# Antibody replacements against barrier-to-autointegration factor

The target is barrier-to-autointegration factor from *Littorina saxatilis*.

Target sequence: MSQSTSQSTTQKHTAFVGAPMTNQPVTAIPGIGKVLGNRLNENGYPDAPAVYGQYLKDGKDPVTFKADMKADCGANSKQQSDCHGAMKEWGDQHFH

Starting antibody Fv, heavy chain (HC) and light chain (LC), each numbered sequentially from its first residue: VH: EVQLVESGGGLVKPGGSLKLSCAASGFDVGKYYMSWVRQSPEKRLEWVATISRSGDGAYYPDSVKGRFTISRDNAKNTLYLQMSSLRSDDTAIYYCTRDFHYTFSMDYWGQGTILTVSS VL: DIVVTQSPKFMSTSAGDRVSITCKARQDIFGFLNWYQQKPGQSPKLLIYRATNRYTGVPDRFTGSGSGTDFTLTISSVQSEDVADYFCQQGLIRPYTFGAGTKLELK

Predicted starting complex, target first:
Amino acid sequence: MSQSTSQSTTQKHTAFVGAPMTNQPVTAIPGIGKVLGNRLNENGYPDAPAVYGQYLKDGKDPVTFKADMKADCGANSKQQSDCHGAMKEWGDQHFH
Amino acid sequence: EVQLVESGGGLVKPGGSLKLSCAASGFDVGKYYMSWVRQSPEKRLEWVATISRSGDGAYYPDSVKGRFTISRDNAKNTLYLQMSSLRSDDTAIYYCTRDFHYTFSMDYWGQGTILTVSS
Amino acid sequence: DIVVTQSPKFMSTSAGDRVSITCKARQDIFGFLNWYQQKPGQSPKLLIYRATNRYTGVPDRFTGSGSGTDFTLTISSVQSEDVADYFCQQGLIRPYTFGAGTKLELK
Repeated sequence: MSQSTSQSTTQKHTAFVGAPMTNQPVTAIPGIGKVLGNRLNENGYPDAPAVYGQYLKDGKDPVTFKADMKADCGANSKQQSDCHGAMKEWGDQHFH
Repeated sequence: EVQLVESGGGLVKPGGSLKLSCAASGFDVGKYYMSWVRQSPEKRLEWVATISRSGDGAYYPDSVKGRFTISRDNAKNTLYLQMSSLRSDDTAIYYCTRDFHYTFSMDYWGQGTILTVSS
Repeated sequence: DIVVTQSPKFMSTSAGDRVSITCKARQDIFGFLNWYQQKPGQSPKLLIYRATNRYTGVPDRFTGSGSGTDFTLTISSVQSEDVADYFCQQGLIRPYTFGAGTKLELK
């Protein structure tokens, strides 16, 4: 019944984009672990909807959004890409 | 203290151009999304422009897109709104605003500068 | 465009009364709704951000509530200095949009 897949990346991404974002912590976002999540919380991002709001405010532009994540939590290029990809795919599936 | 002071408003004929300035003090404009919001004589509020922290993003509603340009000079800590092809329905008080959070939440507003577009 | 509809347009009340102003968005905005106060002759001032958070210096009598599409600003005991226009504004999706406003007067 259950199929084994890569737990860290594929499952976190699939779980995030497949669920409502309301009440999700920032650490539910792919690329955002405990360290980056704490930094986001300290810089005024209480939850995943706050990060999505920043993505929309950045015009869904990947360059601007990645720069803001680097500035606001210190995300490296891989973490930036994972986070951006999650924001884009979630929005494509749930938000127009 | 944070302060925003707009200037450059006045009386302009339809089709004319005008550039508004907003002098900021107490913070670095380059670290915030900054916006212009206008208020009509009927007191309706309308967002008209936003510039991103990096300056790479500039955003406008359809009502002013192509006619208005937001810009800033970080060395002078000043925000600008260049307006062209002005119409009578551009008549308003124009406020410079600071966006302080991940949402569009304007925690500081200037006192406004008045633009009147009339024949 | 996310239209936000504000009611009532006018409110006449007595000092000490509890009043509520409503704002409805056409779609879920994740609580990205702000409330502003504009006293006569002044520019707008932020009261409430993200539906429920009181901005610095805003008196306790101002409370924001709601989620999804329905939001309320409540003033628990109206005072004379609260005579103003009140505006809601959605801050999630450009174009950012404001309600038409509520004018609060004292009898």

All structures and binding outcomes here are computed predictions; nothing has been measured.

## Trial 1: HC tyrosine in place of His101, HC glutamate in place of Tyr102, LC methionine in place of Arg50

The starting design is the running best. In CDR-H3, HC His101 packs on the target's Gly44, its side chain hydrogen-bonds to that residue's backbone, and its own backbone hydrogen-bonds to the target's Lys57. Beside it, HC Tyr102 packs on the target's Gly44, Tyr45, Pro46 and Ala50. LC Arg50, in CDR-L2, forms a salt bridge with the target's Asp47.

Together, the three replacements are predicted to weaken binding by a large margin, so the running best stays. The model places none of the new side chains reliably. One likely factor is that methionine has no charge to pair with Asp47, but the trial cannot separate the three.

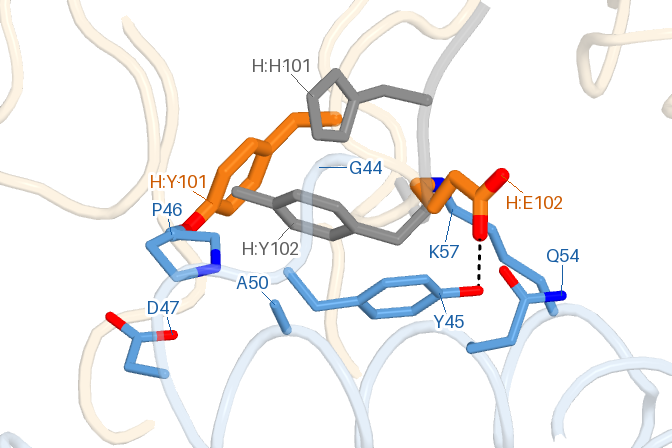
HC tyrosine in place of His101 and glutamate in place of Tyr102, near the target's Gly44, Tyr45, Pro46 and Lys57; old side chains are gray, new ones orange, target residues blue. These views use one predicted model apiece and draw its polar contacts as dashes; the text goes by what most predictions agree on, which may be fewer bonds.

## Trial 2: HC glutamate in place of Asp99

HC Asp99, in CDR-H3, forms a salt bridge with the target's Lys57. Glutamate carries the same charge on a longer side chain.

By the score, the variant is far inferior to the running best, which is kept. Yet HC Glu99 still pairs with Lys57. The losses are nearby: HC Tyr33 no longer hydrogen-bonds to the target's Asp68, HC His101 loses the Gly44 backbone, and HC Tyr102 loses Tyr45. Probably the extra length disturbs the surrounding loop, a cost that new packing by HC Phe104 on Gly53 and Lys57 does not cover.

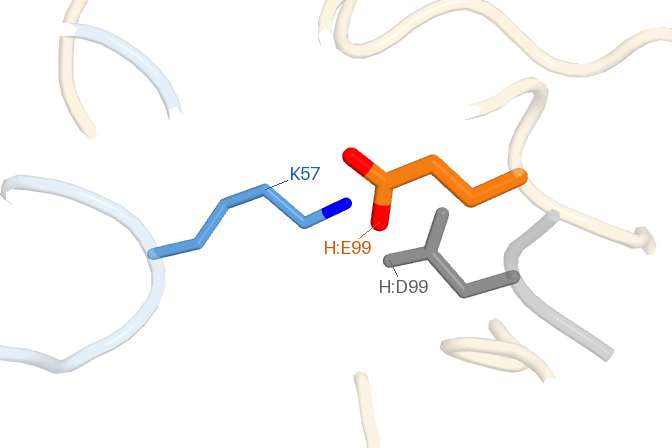
HC glutamate in place of Asp99, with the target's Lys57.

## Trial 3: HC leucine in place of Tyr102, LC threonine in place of Phe30

HC Tyr102 has the four packing partners described in trial 1. LC Phe30, in CDR-L1, packs on the target's Tyr52, Trp90 and Phe95.

The pair is predicted to be strongly deleterious, and the running best is unchanged. HC Leu102 keeps only Pro46, while LC Thr30 makes just marginal contact with Thr22, Trp90 and Phe95. HC His101 also loses its hydrogen bonds to Gly44 and Lys57. Both new side chains are smaller and lack an aromatic ring, which plausibly costs packing; how the blame divides is unknown.

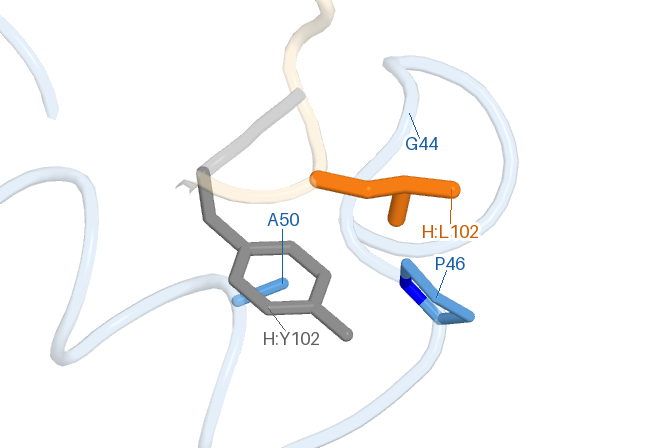
HC leucine in place of Tyr102, with the old binder laid onto the new pose, near the target's Gly44, Pro46 and Ala50.

## Trial 4: HC glycine in place of Arg53, LC alanine in place of Tyr96

HC Arg53, in CDR-H2, forms salt bridges with the target's Asp68 and Asp72. LC Tyr96, in CDR-L3, has only slight contact with Lys57.

This variant is much less likely to bind, by the model, and is not carried forward. Neither new residue has a dependable predicted position. Glycine cannot supply the positive charge that faces two aspartates, a reasonable partial explanation, though the change at LC 96 may contribute too.

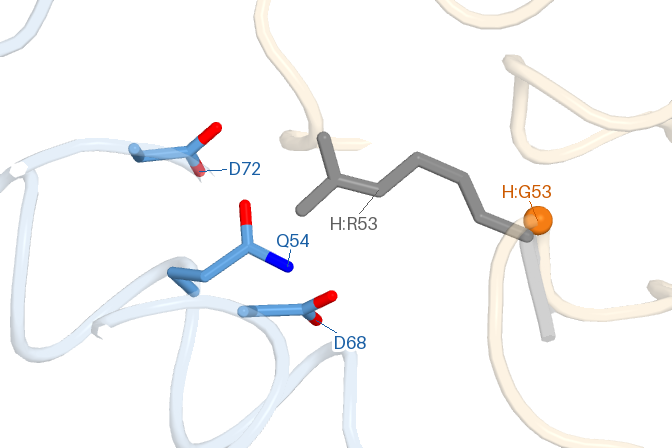
HC glycine in place of Arg53, with the variant laid onto the earlier design's pose, near the target's Gln54, Asp68 and Asp72.

## Trial 5: LC lysine in place of Arg94

LC Arg94, in CDR-L3, uses its side chain to hydrogen-bond to the backbone of the target's Lys57. Lysine keeps the positive charge but has a different end group.

Predicted affinity increases, and LC Lys94 enters the running best. The new side chain hydrogen-bonds to the backbone of both Leu56 and Lys57. That additional polar contact may account for the gain, and as the only replacement, lysine can take the credit.

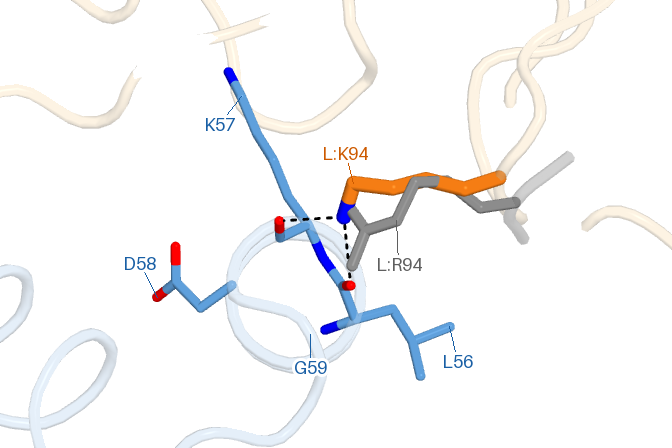
LC lysine in place of Arg94, near the target's Leu56, Lys57, Asp58 and Gly59.

## Trial 6: HC glycine in place of Tyr102, LC methionine in place of Phe30, LC tyrosine in place of Gly31

In the running best, HC Tyr102 packs on Gly44, Tyr45, Pro46, Ala50 and Gln54 of the target. LC Phe30 packs on Trp90, and LC Gly31, also in CDR-L1, has no steady target contact.

The combination is predicted to strengthen binding, and all three replacements are carried forward. HC Gly102 hydrogen-bonds to Gln54 through its backbone. LC Met30 packs on Pro49 and Tyr52. LC Tyr31 packs on Asp47 and Pro49 and hydrogen-bonds to Asp47 and the backbone of Ala50. LC Arg50 gives up its salt bridge with Asp47 and packs on Pro46 instead. The ring and hydroxyl of LC Tyr31 may help offset the lost HC tyrosine, but no single replacement is isolated.

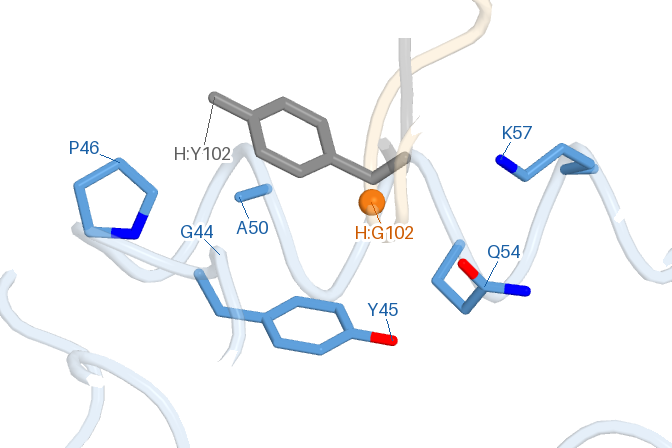
HC glycine in place of Tyr102, near the target's Gly44, Tyr45, Pro46, Ala50 and Gln54.

## Trial 7: HC glutamine in place of His101, LC glutamate in place of Tyr96

HC His101 now packs on the target's Tyr45, and LC Tyr96 still only grazes Lys57.

The pair is far inferior by the score, and the running best holds. This happens even though HC Gln101 gains hydrogen bonds to Asp72 and the backbone of Asn43, and HC Phe104 packs on Lys57. LC Glu96 has no steady target contact. The listed contacts do not explain so large a loss.

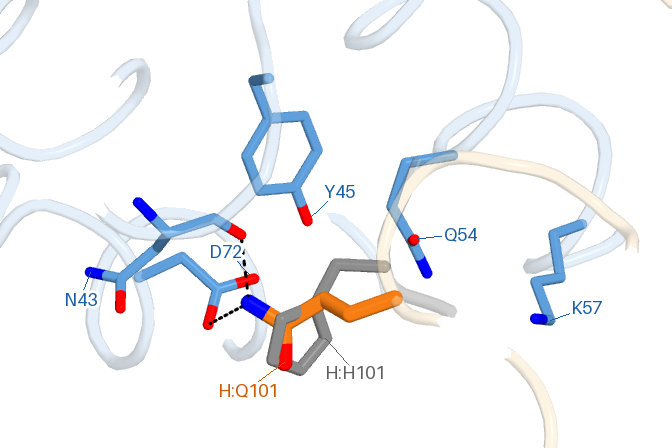
HC glutamine in place of His101, near the target's Asn43, Tyr45, Gln54, Lys57 and Asp72.

## Trial 8: LC aspartate in place of Tyr96

Here LC Tyr96, with its slight contact to Lys57, is replaced alone.

Binding is predicted to weaken greatly, and tyrosine is retained. LC Asp96 touches nothing steadily. LC Tyr31 loses its hydrogen bond to the Ala50 backbone, and LC Lys94 loses the one to Leu56. Gains by HC Arg53, His101 and Phe104 do not compensate. Swapping a large aromatic for a small charged residue may unsettle the neighboring loops, though the contacts alone do not prove it.

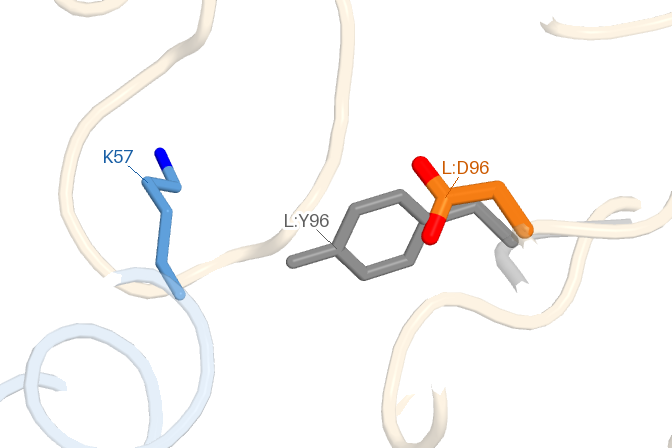
LC aspartate in place of Tyr96, with the target's Lys57.

## Trial 9: HC phenylalanine in place of Tyr59, LC arginine in place of Ile93

HC Tyr59, in CDR-H2, packs on the target's Asp58 and hydrogen-bonds to its backbone. LC Ile93, in CDR-L3, has weak contact with Leu56.

The pair is predicted to be neutral, and the running best is left as it is. HC Phe59 lacks the hydroxyl and its hydrogen bond, but packs on Asp58 and Gly59. LC Arg93 packs on Phe95, as does LC Leu92. Added packing may balance the lost hydrogen bond.

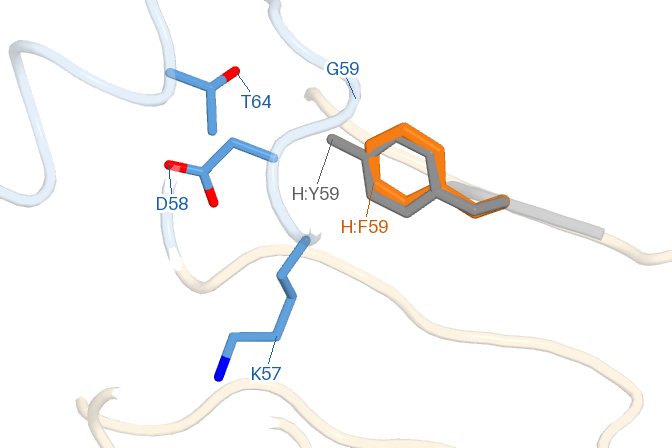
HC phenylalanine in place of Tyr59, near the target's Lys57, Asp58, Gly59 and Thr64.

## Trial 10: HC aspartate in place of Tyr59

The same HC Tyr59 contacts with Asp58 are at stake, this time with no second replacement.

Predicted affinity decreases, so HC Tyr59 remains. HC Asp59 has only faint contact with Gly59, and LC Lys94 loses its hydrogen bond to Leu56. A small, negatively charged residue is likely a poor fit beside the target's own Asp58.

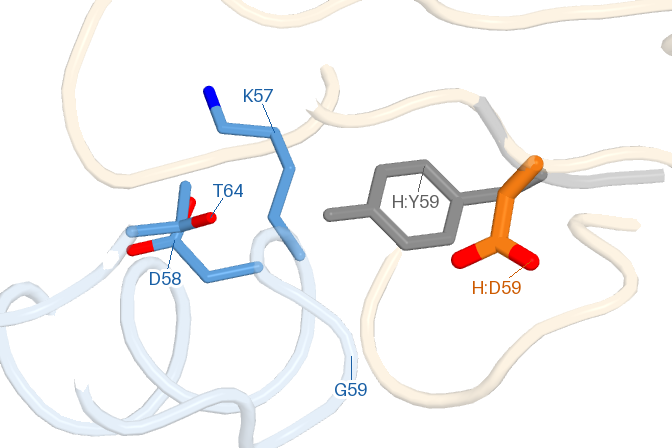
HC aspartate in place of Tyr59, near the target's Lys57, Asp58, Gly59 and Thr64.

## Trial 11: HC tryptophan in place of Tyr59, LC tryptophan in place of Tyr31

HC Tyr59 binds Asp58 as before. LC Tyr31 packs on Asp47 and Pro49, with hydrogen bonds to Asp47 and the Ala50 backbone.

The double replacement is much less likely to bind, by the model, and is set aside. HC Trp59 still packs on Asp58, and LC Trp31 packs on Met21 and Pro49, but the hydrogen bonds of both tyrosines are gone. Larger aromatic surface apparently does not replace them, though the two sites are not separated.

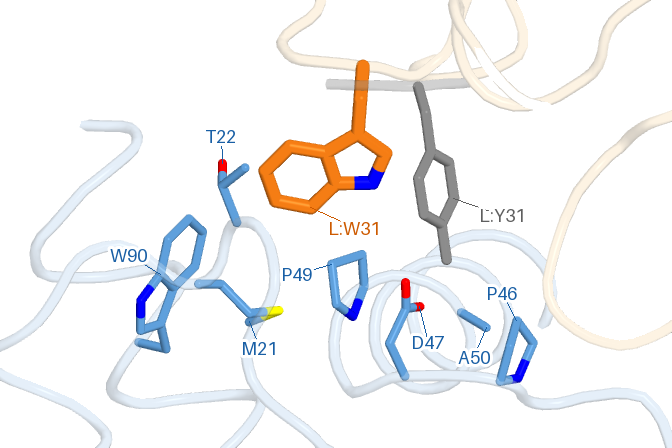
LC tryptophan in place of Tyr31, near the target's Met21, Asp47, Pro49 and Ala50.

## Trial 12: LC alanine in place of Ile93

LC Ile93 makes its weak contact with the target's Leu56.

Alone, alanine is predicted to be deleterious, and isoleucine stays. LC Ala93 has no steady target contact, and LC Lys94 no longer packs on Lys57. The smaller side chain probably offers too little hydrophobic surface.

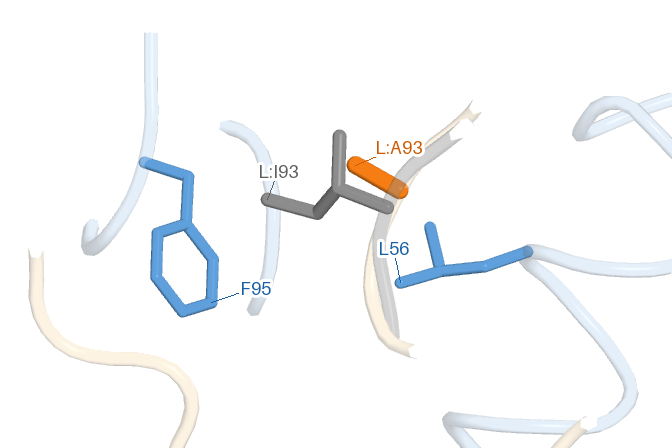
LC alanine in place of Ile93, near the target's Leu56 and Phe95.

## Trial 13: HC glycine in place of Phe100, HC isoleucine in place of His101

HC Phe100, in CDR-H3, hydrogen-bonds to the target's Lys57 through its backbone. HC His101 packs on Tyr45.

The pair is superior by the score and becomes the running best. HC Gly100 has no steady target contact, while HC Ile101 still packs on Tyr45. HC Phe104 now packs on Ala50, Gly53 and Gln54. This added packing may outweigh the lost hydrogen bond, but the credit belongs to the pair.

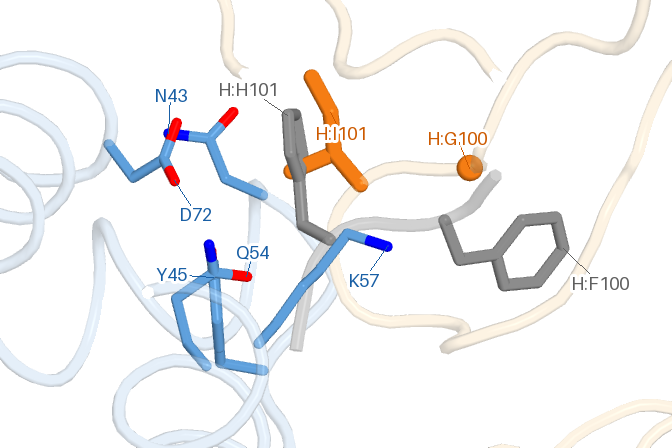
HC isoleucine in place of His101 and glycine in place of Phe100, near the target's Asn43, Tyr45, Gln54, Lys57 and Asp72.

## Trial 14: HC glycine in place of Phe104, LC tyrosine in place of Phe32, LC phenylalanine in place of Tyr96

HC Phe104 has the three packing partners just described. LC Phe32, in CDR-L1, packs on Gly53, and LC Tyr96 lightly meets Lys57.

Together these are predicted to weaken binding severely, and none is kept. The model gives no reliable position for the new residues. Loss of the HC Phe104 ring is a plausible contributor, since glycine cannot replace its packing, but the three effects remain tangled.

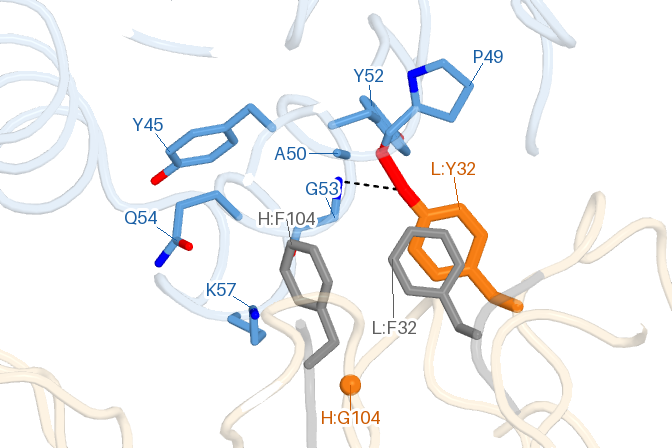
LC tyrosine in place of Phe32 and HC glycine in place of Phe104, near the target's Ala50, Tyr52, Gly53 and Gln54.

## Trial 15: HC tyrosine in place of Gly102, LC phenylalanine in place of Tyr31, LC phenylalanine in place of Tyr96

HC Gly102 now has slight contact with Gly44 and Tyr45. LC Tyr31 keeps its contacts with Asp47, Pro49 and Ala50, and LC Tyr96 its faint one with Lys57.

The triple replacement is far inferior by the score, leaving the running best in place. HC Tyr102 packs on Gly44, and LC Arg50 regains its salt bridge with Asp47. However, LC Phe31 packs on Thr22 and Pro49 without tyrosine's hydrogen bonds, LC Phe96 has no steady contact, and HC Asp99 loses its salt bridge with Lys57. That lost charge pairing may matter most, though its cause is not isolated.

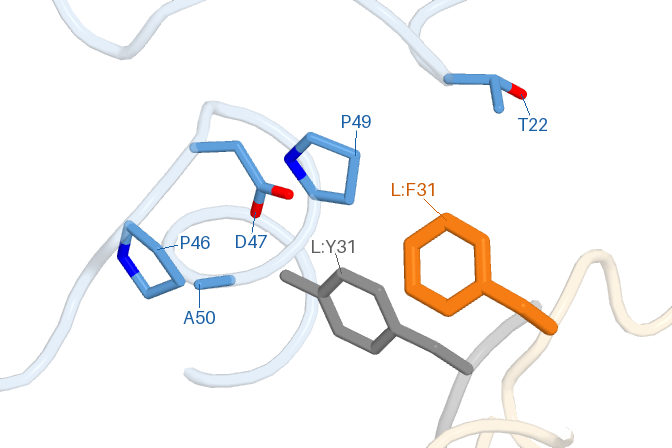
LC phenylalanine in place of Tyr31, near the target's Thr22, Asp47, Pro49 and Ala50.

## The overall best

The design from trial 13 is the overall best, predicted to bind far more strongly than the start. It combines HC Gly100, Ile101 and Gly102 with LC Met30, Tyr31 and Lys94.

Final sequence: VH: EVQLVESGGGLVKPGGSLKLSCAASGFDVGKYYMSWVRQSPEKRLEWVATISRSGDGAYYPDSVKGRFTISRDNAKNTLYLQMSSLRSDDTAIYYCTRDGIGTFSMDYWGQGTILTVSS VL: DIVVTQSPKFMSTSAGDRVSITCKARQDIMYFLNWYQQKPGQSPKLLIYRATNRYTGVPDRFTGSGSGTDFTLTISSVQSEDVADYFCQQGLIKPYTFGAGTKLELK

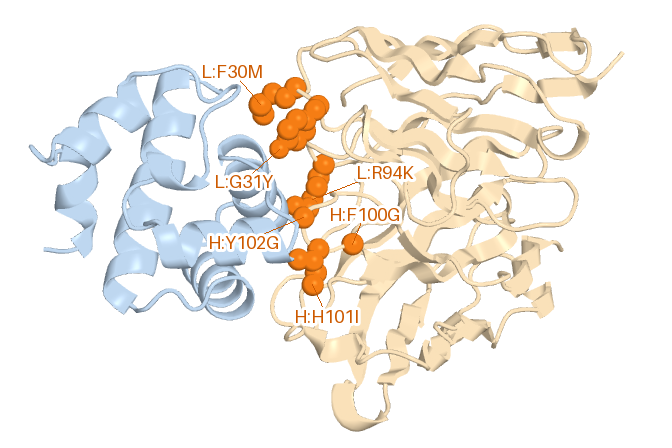
The whole final complex, with the target pale blue, the binder pale orange, and side chains that differ from the start shown as orange spheres.

## What this target wants from a binder

The predictions favor matching charge around the target's Lys57, Asp68 and Asp72. HC Asp99 pairs with Lys57, and even glutamate there is much worse. HC Arg53 faces the two aspartates; its loss was tested only alongside another change, so its importance is likely rather than shown. At LC 94, lysine is favored over arginine and reaches the backbone of Leu56 and Lys57.

Tyrosine suits HC 59, beside Asp58. Aspartate is worse there, while phenylalanine looks tolerable, though only in a pair. LC Tyr31 offers both packing and hydrogen bonds near Asp47 and Ala50; tryptophan and phenylalanine appear only in losing combinations.

Hydrophobic side chains suit LC 93, where alanine is worse, and probably HC 104, which packs on Ala50, Gly53 and Gln54. In CDR-H3, glycine at 100 and 102 with isoleucine at 101 works as a set, without proof for any one member.

Finally, the predictions favor leaving LC Tyr96 alone. Aspartate by itself is much worse, and every other replacement there sits in a losing combination. Few direct contacts do not make a position safe to change.